Substitutions in a minibinder directed against a Chloroflexota HTH cro/C1-type domain-containing protein

A loop tyrosine lay at the heart of the site on the target, an HTH cro/C1-type domain-containing protein from Chloroflexota. All statements about binding were deduced from computed structures, and neither structures nor outcomes were measured.

Target sequence: MDPSRQTTQEPVGKRIARLRAEHGWTQQALSQRLAVSRVAISHIEMDLIIPSERTVTLLAGVFKITPHELVDGTTYPLAKAEKLPLTTCSYTSFEVELALLENDLGWLETLENTVDWDEHAGRVKERWQDRLRRWSENDLDPAERELLHQALHKLQSTCAQRVIR

Starting binder, 82 residues: SVSEIAFLLILVGYRRYFPDEEPSEELIQDILEFLQYIQIESGKDLSLDSIYEEAKDFFVNKMKISEETAEELIKFGKKVIE

A model of the two together, with the target as the first chain:
């Protein structure tokens, strides 16, 4: 029996780059979903820096896996891995924005039949049309594109001129 | 989940105090960081009362809402959650 490791551990940066590529994301697109600069993503993927426990947790949330699933079998330091939470919040910046949109639409629906409705609907529509358009120009994965299409539909239908006679 | 509860509280404050503003990238980032913090802390048996206090601190420090108003928002949020 060889007392050394039977396999070479994968560099954690390489795994992060592979997961990002599986989502179809550029480094810029990944950084936009996180509170981490594109440069920091690049340095992490090149194994020039070791990501903090916080950064690992955020990446795991974006990739929809646990922090341990992200780093197990990699070169990530064991002492840092022991500090990782067992689960994570899986919200991305895009999903946070969609929740804010849903909140605005829900609020607008509570104003149905008020004299102010048209003014508020106009502002909500103008606000969110531009933001969703900017996201449509992003490298969205298939799940995100479905969410975008649903959001655009709901925005249009909720903010449509009322047919009240 | 505790992150969903925390997010609901944030949405109450956002709607009430920023109805006419496009959410900034900074606010989106602050919300994401807050939700991650709550999720991480929930693995350490974070109480519901602690979530209310953390949301109040978020209202005051990140959304610049007065402490008095932040307490009113938490009272309202408790009614929605409970």

Target Tyr91, Val96, Ala99 and Leu100 formed a hydrophobic surface, covered by binder helix 1 (Phe7, Leu11, Tyr14) and helix 2 (Ile28, Ile31, Leu32, Leu35). Helix 2 also reached target Arg54 and Thr87 to Cys89, while the binder's acidic connecting loop faced a cluster of target arginines. Each mutant was made from, and compared with, the best binder at that point, termed the parent.

The mutant p.Glu4Gln/p.Leu11Asn/p.Ile40Thr had much weaker predicted binding. Binder Asn11 kept the backbone hydrogen bond to target Asn103 but lost the leucine's packing against Leu100 and Asn103. Contacts at positions 4 and 40 were unchanged, so a polar amide on the hydrophobic surface was the likeliest cause.

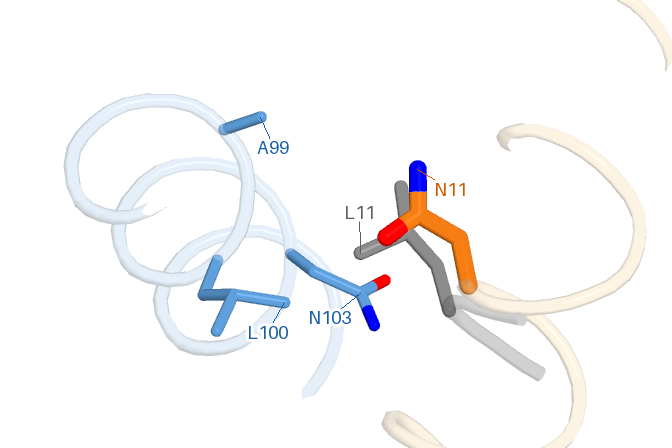
The substitution p.Leu11Asn, with the old side chain in gray, the new one in orange, and target Ala99, Leu100 and Asn103 in blue. These views use one predicted model apiece and draw its polar contacts as dashes; only those that persist from model to model count as bonds in the text.

Introducing p.Phe18Asn/p.Ile28Leu/p.Leu32Ala was predicted to weaken binding. Binder position 18 had no lasting contact in either form, and Leu28 retained the isoleucine's partners. Ala32, however, reached only target Thr92, giving up Tyr91 and Val96, which probably left a gap in the middle of the interface.

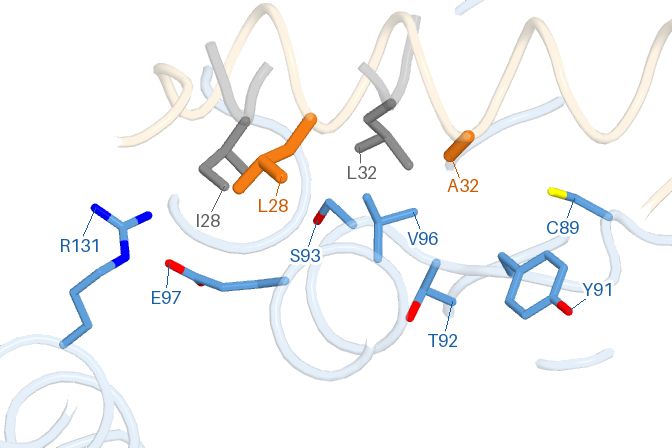
The substitutions p.Ile28Leu/p.Leu32Ala beside target Tyr91, Thr92, Ser93, Val96 and Glu97.

For p.Leu32Tyr/p.Gln36Trp/p.Gln39Leu, the predicted effect was strongly negative. In the parent, Leu32 lay against target Tyr91, Thr92 and Val96, while Gln36 and Gln39 hydrogen-bonded to target Thr88 and Thr87, respectively. The mutant could not be placed reliably, leaving its contacts unknown; the bulky aromatic rings may have prevented helix 2 from seating.

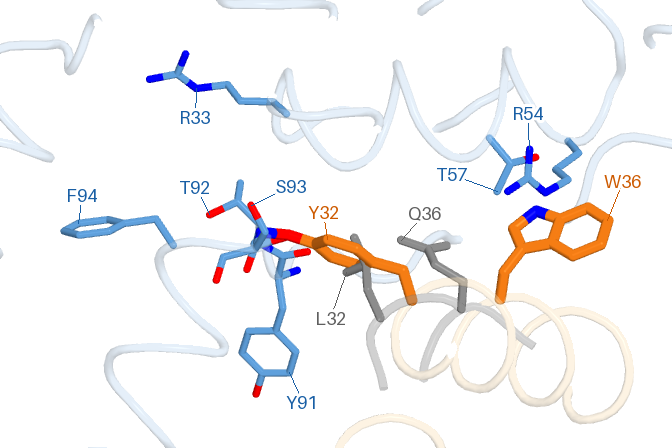
The substitutions p.Leu32Tyr/p.Gln36Trp with target Arg54, Thr57, Tyr91 and Thr92.

The pair p.Glu33Leu/p.Leu35Phe was predicted to impair binding. Binder Leu33 rested against target Arg54, Thr57 and Leu58 but could not keep the salt bridge to Arg54, which binder Asp30 took up. Phe35 stayed on target Tyr91, and several helix 1 contacts shifted. Either the lost charge or the larger ring could have been responsible.

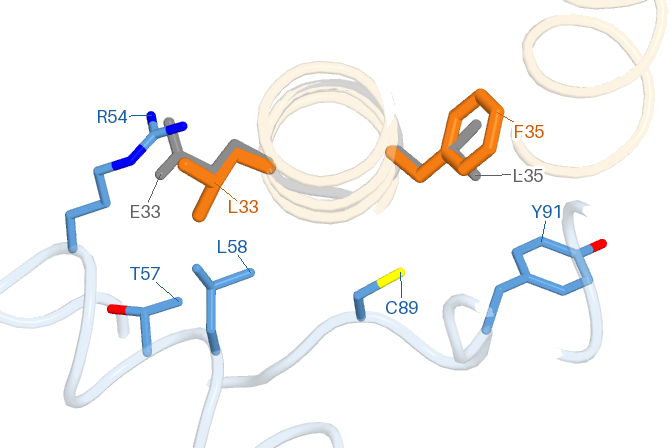
The substitutions p.Glu33Leu/p.Leu35Phe near target Arg54, Leu58 and Tyr91, with the parent superimposed on the new pose.

Predicted binding was essentially unchanged by p.Glu4Lys/p.Phe18His/p.Gln39Met, and the parent was retained. Binder positions 4 and 18 still had little or no contact. Met39 lost the hydrogen bond to target Thr87 but lay along Thr87, Thr88 and Cys89, packing that may have offset the loss.

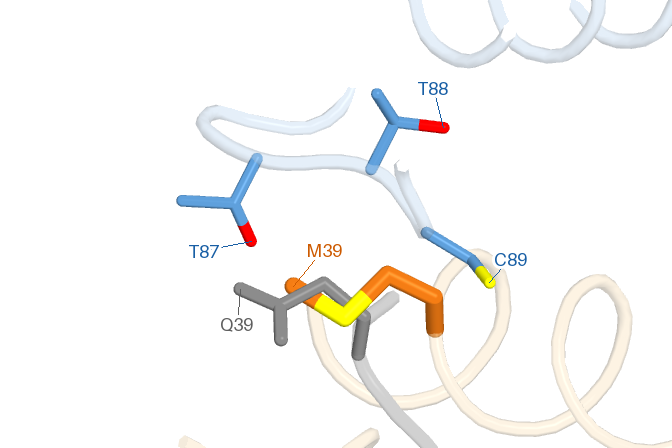
The substitution p.Gln39Met beside target Thr87, Thr88 and Cys89.

The pair p.Ser3Glu/p.Phe7Leu was predicted to strengthen binding, and this mutant became the parent. Where binder Ser3 had only grazed the target loop, Glu3 packed against target Cys89 and Ser90 and hydrogen-bonded to the side chain and backbone of Ser90. Leu7 kept the phenylalanine's partners, target Tyr91, Val96 and Ala99. The longer reach of glutamate plausibly helped, although a better fit of leucine could also have contributed.

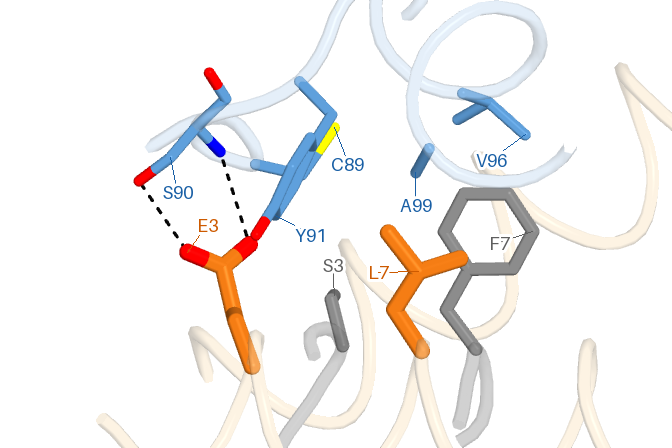
The substitutions p.Ser3Glu/p.Phe7Leu with target Cys89, Ser90, Tyr91, Val96 and Ala99.

With p.Asp20Gln/p.Pro23Asp/p.Glu25Asp, predicted binding was far weaker. Binder Gln20 lost the salt bridge to target Arg123, and Asp25 made no stable contact. Asp23 paired with target Arg131 but abandoned the proline's contact with Leu100. The new charge pair apparently could not make up for these losses, and removing proline may also have loosened the binder loop.

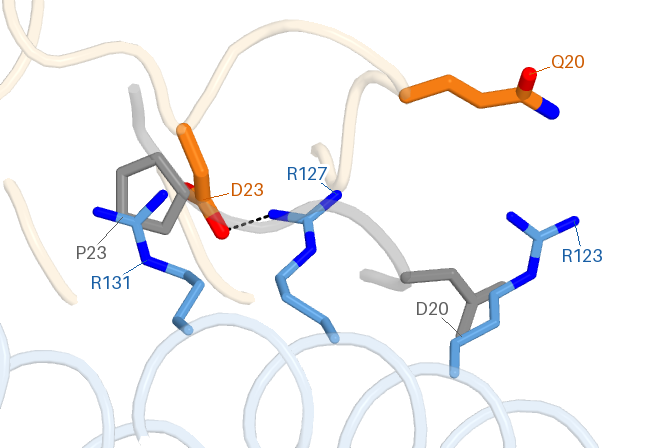
The substitutions p.Asp20Gln/p.Pro23Asp near target Arg123, Arg127 and Arg131, with the parent superimposed on the new pose.

The predicted effect of p.Glu25Asn/p.Gln39Lys was positive, and both substitutions were carried forward. Binder Gln39 had only skimmed the target loop in this parent. Lys39 packed against target Thr87 and Cys89 and hydrogen-bonded to Thr87, Ser90 and the Thr88 backbone, as suits a long chain ending in a donor group. Because Asn25 made no persistent contact, the lysine seemed the more likely contributor.

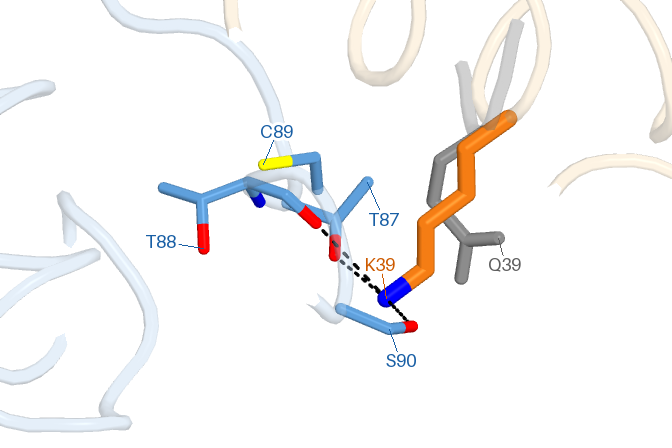
The substitution p.Gln39Lys beside target Thr87, Thr88, Cys89 and Ser90.

The mutant p.Val12Ile/p.Lys75Glu showed weaker predicted binding. Binder Val12 had just brushed target Asn103, and neither new side chain engaged the target. Nearby, binder Leu7 left target Ala99 and binder Arg15 moved from target Leu100 to Trp107. Helix 1 may have shifted, but the direct contacts did not explain the result.

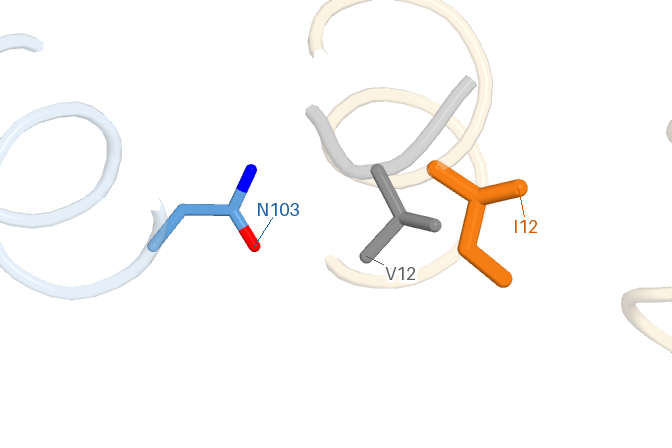
The substitution p.Val12Ile near target Asn103.

Combining p.Glu22Asp/p.Ile40Thr/p.Phe76Glu had a neutral predicted effect, so the parent stood. The shorter binder Asp22 kept the salt bridge to target Arg131 and lost the one to Arg134, but also escaped the like charge of target Asp130; these changes may have cancelled. Binder Thr40 and Glu76 made no lasting contact.

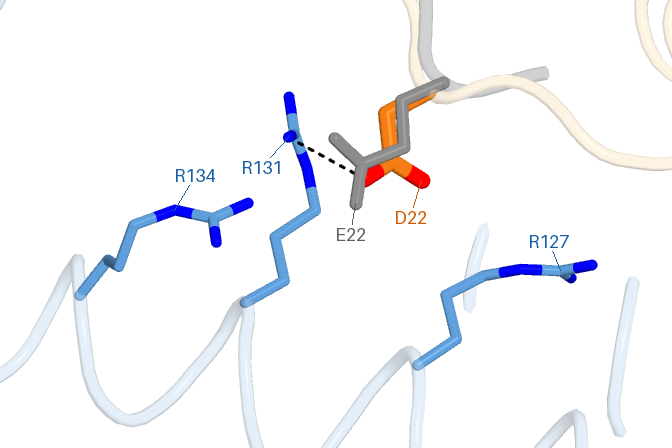
The substitution p.Glu22Asp with target Arg127, Arg131 and Arg134.

The set p.Glu3Gln/p.Leu11Arg/p.Pro19Gly was predicted to impair binding severely. Binder Gln3 preserved the hydrogen bonds to target Ser90, and position 19 remained marginal. Arg11 contacted target Asn103 instead of Ala99 and Leu100, while binder Arg15 lost both its packing against target Leu100 and its salt bridge to Asp104. A long cation probably suited neither the hydrophobic surface nor the neighbouring arginine, though glycine could also have made the loop too flexible.

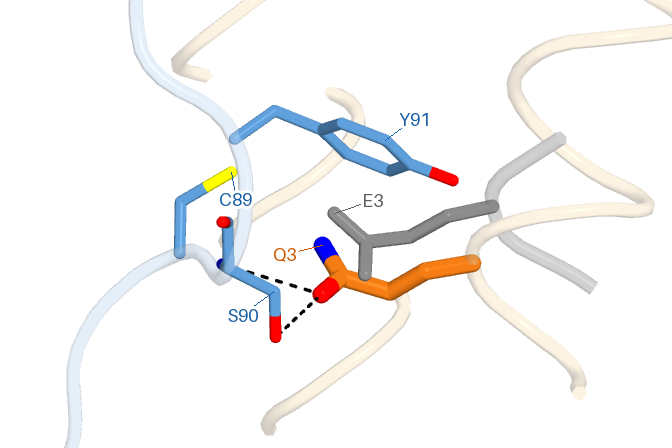
The substitution p.Glu3Gln beside target Cys89, Ser90 and Tyr91.

Predicted binding of p.Leu11Met/p.Glu33Asp was much weaker. Binder Met11 still covered target Ala99 and Leu100 and added Asn103, and Asp33 still paired with target Arg54. Elsewhere, binder Arg15 and Leu32 lost target Leu100 and Cys89, respectively, but other contacts formed. The contacts did not account for so large a change; the flexibility of methionine or the shorter reach of aspartate may have mattered.

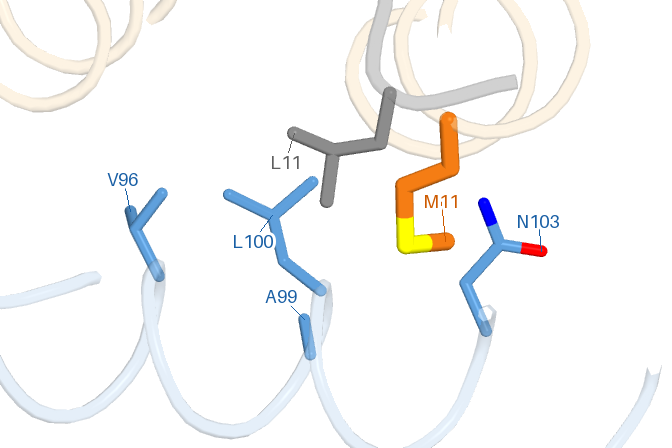
The substitution p.Leu11Met with target Val96, Ala99, Leu100 and Asn103.

For p.Glu3Arg/p.Glu22Asp/p.Val80Gln, the predicted effect was negative. Binder Arg3 lost the hydrogen bonds to target Ser90, and binder Lys39 lost its bond to target Thr87. Asp22 again kept only target Arg131, and Gln80 made no stable contact. Since p.Glu22Asp had appeared in a neutral mutant, arginine at position 3 was the more plausible cause.

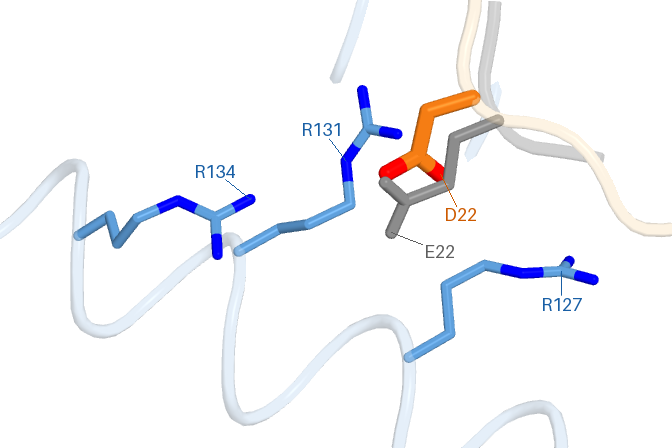
The substitution p.Glu22Asp near target Arg127, Arg131 and Arg134.

The set p.Glu4Arg/p.Leu11Val/p.Ile40Thr was predicted to improve binding and gave the new parent. Binder Glu4 had scarcely reached the target, whereas Arg4 formed a salt bridge with target Glu102. Val11 retained target Ala99 and Leu100 and added Asn103, while Thr40 remained peripheral. The charge pair and the compact hydrophobic side chain may both have helped, even though binder Glu3 exchanged its bonds to target Ser90 for packing against Tyr91.

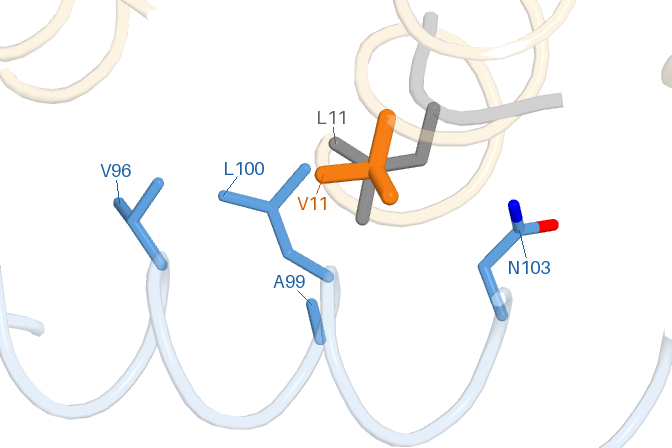
The substitution p.Leu11Val beside target Val96, Ala99, Leu100 and Asn103.

Introducing p.Glu22Asn/p.Glu33Gln/p.Gln36Asp was predicted to weaken binding greatly. Binder Asn22 lost the salt bridges to target Arg127 and Arg131, and Gln33 offered target Arg54 a hydrogen bond in place of a charge pair. Asp36 kept bonds to target Thr88 and Cys89 but no longer reached the Thr87 backbone. Binder Arg4 also parted from target Glu102. Poorer charge complementarity was a likely cause, although no substitution was tested alone.

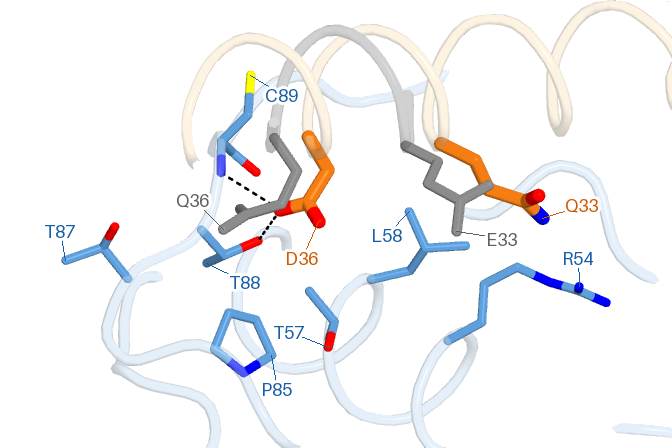
The substitutions p.Glu33Gln/p.Gln36Asp with target Arg54, Thr57, Thr87, Thr88 and Cys89.

The mutant p.Glu3Gln/p.Leu7Trp/p.Asp30Pro had a strongly negative predicted effect. In the parent, Glu3 lay against target Cys89 and Tyr91, Leu7 sat among target Tyr91, Val96 and Ala99, and Asp30 paired with target Arg54. No dependable arrangement emerged for the mutant, so any explanation was tentative: tryptophan may have been too large, and proline may have distorted helix 2 while removing a charge.

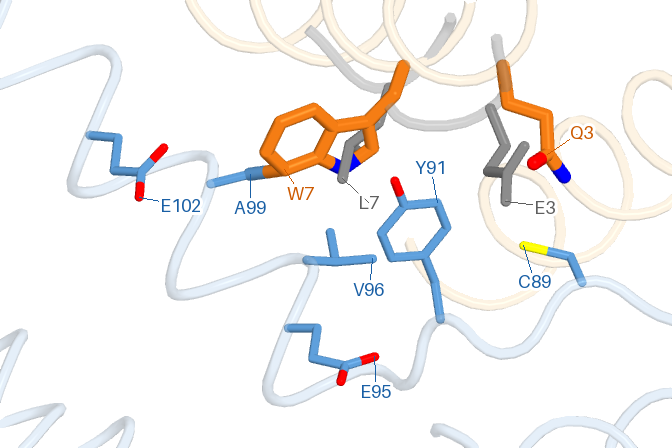
The substitutions p.Glu3Gln/p.Leu7Trp near target Cys89, Tyr91, Val96 and Ala99.

With p.Leu35Val/p.Lys39His, predicted binding stayed about the same, and the substitutions were not kept. Binder Val35 still touched target Tyr91. Lys39 had by then contacted only target Cys89, whereas His39 added hydrogen bonds to target Thr87 and the Thr88 backbone. These brought no evident benefit, perhaps because the smaller Val35, or the departure of binder Val11 from target Asn103, offset them.

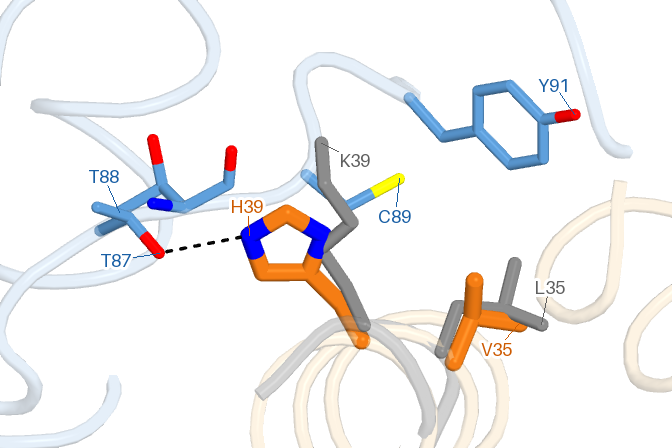
The substitutions p.Leu35Val/p.Lys39His beside target Thr87, Thr88, Cys89 and Tyr91.

The best design overall carried p.Ser3Glu/p.Glu4Arg/p.Phe7Leu/p.Leu11Val/p.Glu25Asn/p.Gln39Lys/p.Ile40Thr. Its predicted binding was much stronger than that of the starting binder, and its interface was modelled with confidence.

Final binder: SVERIALLLIVVGYRRYFPDEEPSNELIQDILEFLQYIKTESGKDLSLDSIYEEAKDFFVNKMKISEETAEELIKFGKKVIE

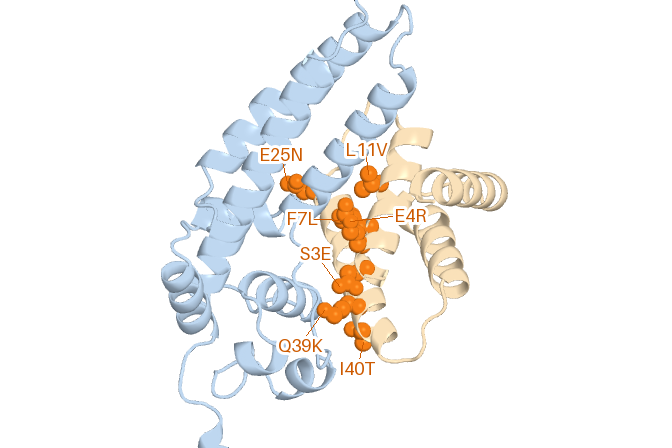
The final complex, with the target in pale blue, the binder in pale orange and side chains that differ from the start as orange spheres.

Because substitutions always came in groups, preferences at single positions remained inferences. The predictions favored branched aliphatic side chains over target Tyr91, Val96, Ala99 and Leu100: leucine at binder positions 7 and 32, valine or leucine at 11 and 35, and the unvaried Ile31, with Pro23 alongside. Around this core they favored complementary charges, with binder Arg4 facing target Glu102, Arg15 facing target Asp104, an acid at 22 facing target Arg131, and Asp30 and Glu33 facing target Arg54. The target loop from Thr87 to Ser90 was best met by long polar side chains, namely binder Glu3, Gln36 and Lys39, although position 39 also appeared to tolerate methionine and histidine.

The predictions disfavored mutants with asparagine, arginine or methionine at binder position 11, alanine at 32, or large aromatic replacements at 7, 32 and 36. They also argued against neutralizing the acids at 22 and 33, shortening Glu33 or Gln36, placing arginine at 3, removing Pro23, or introducing proline into helix 2.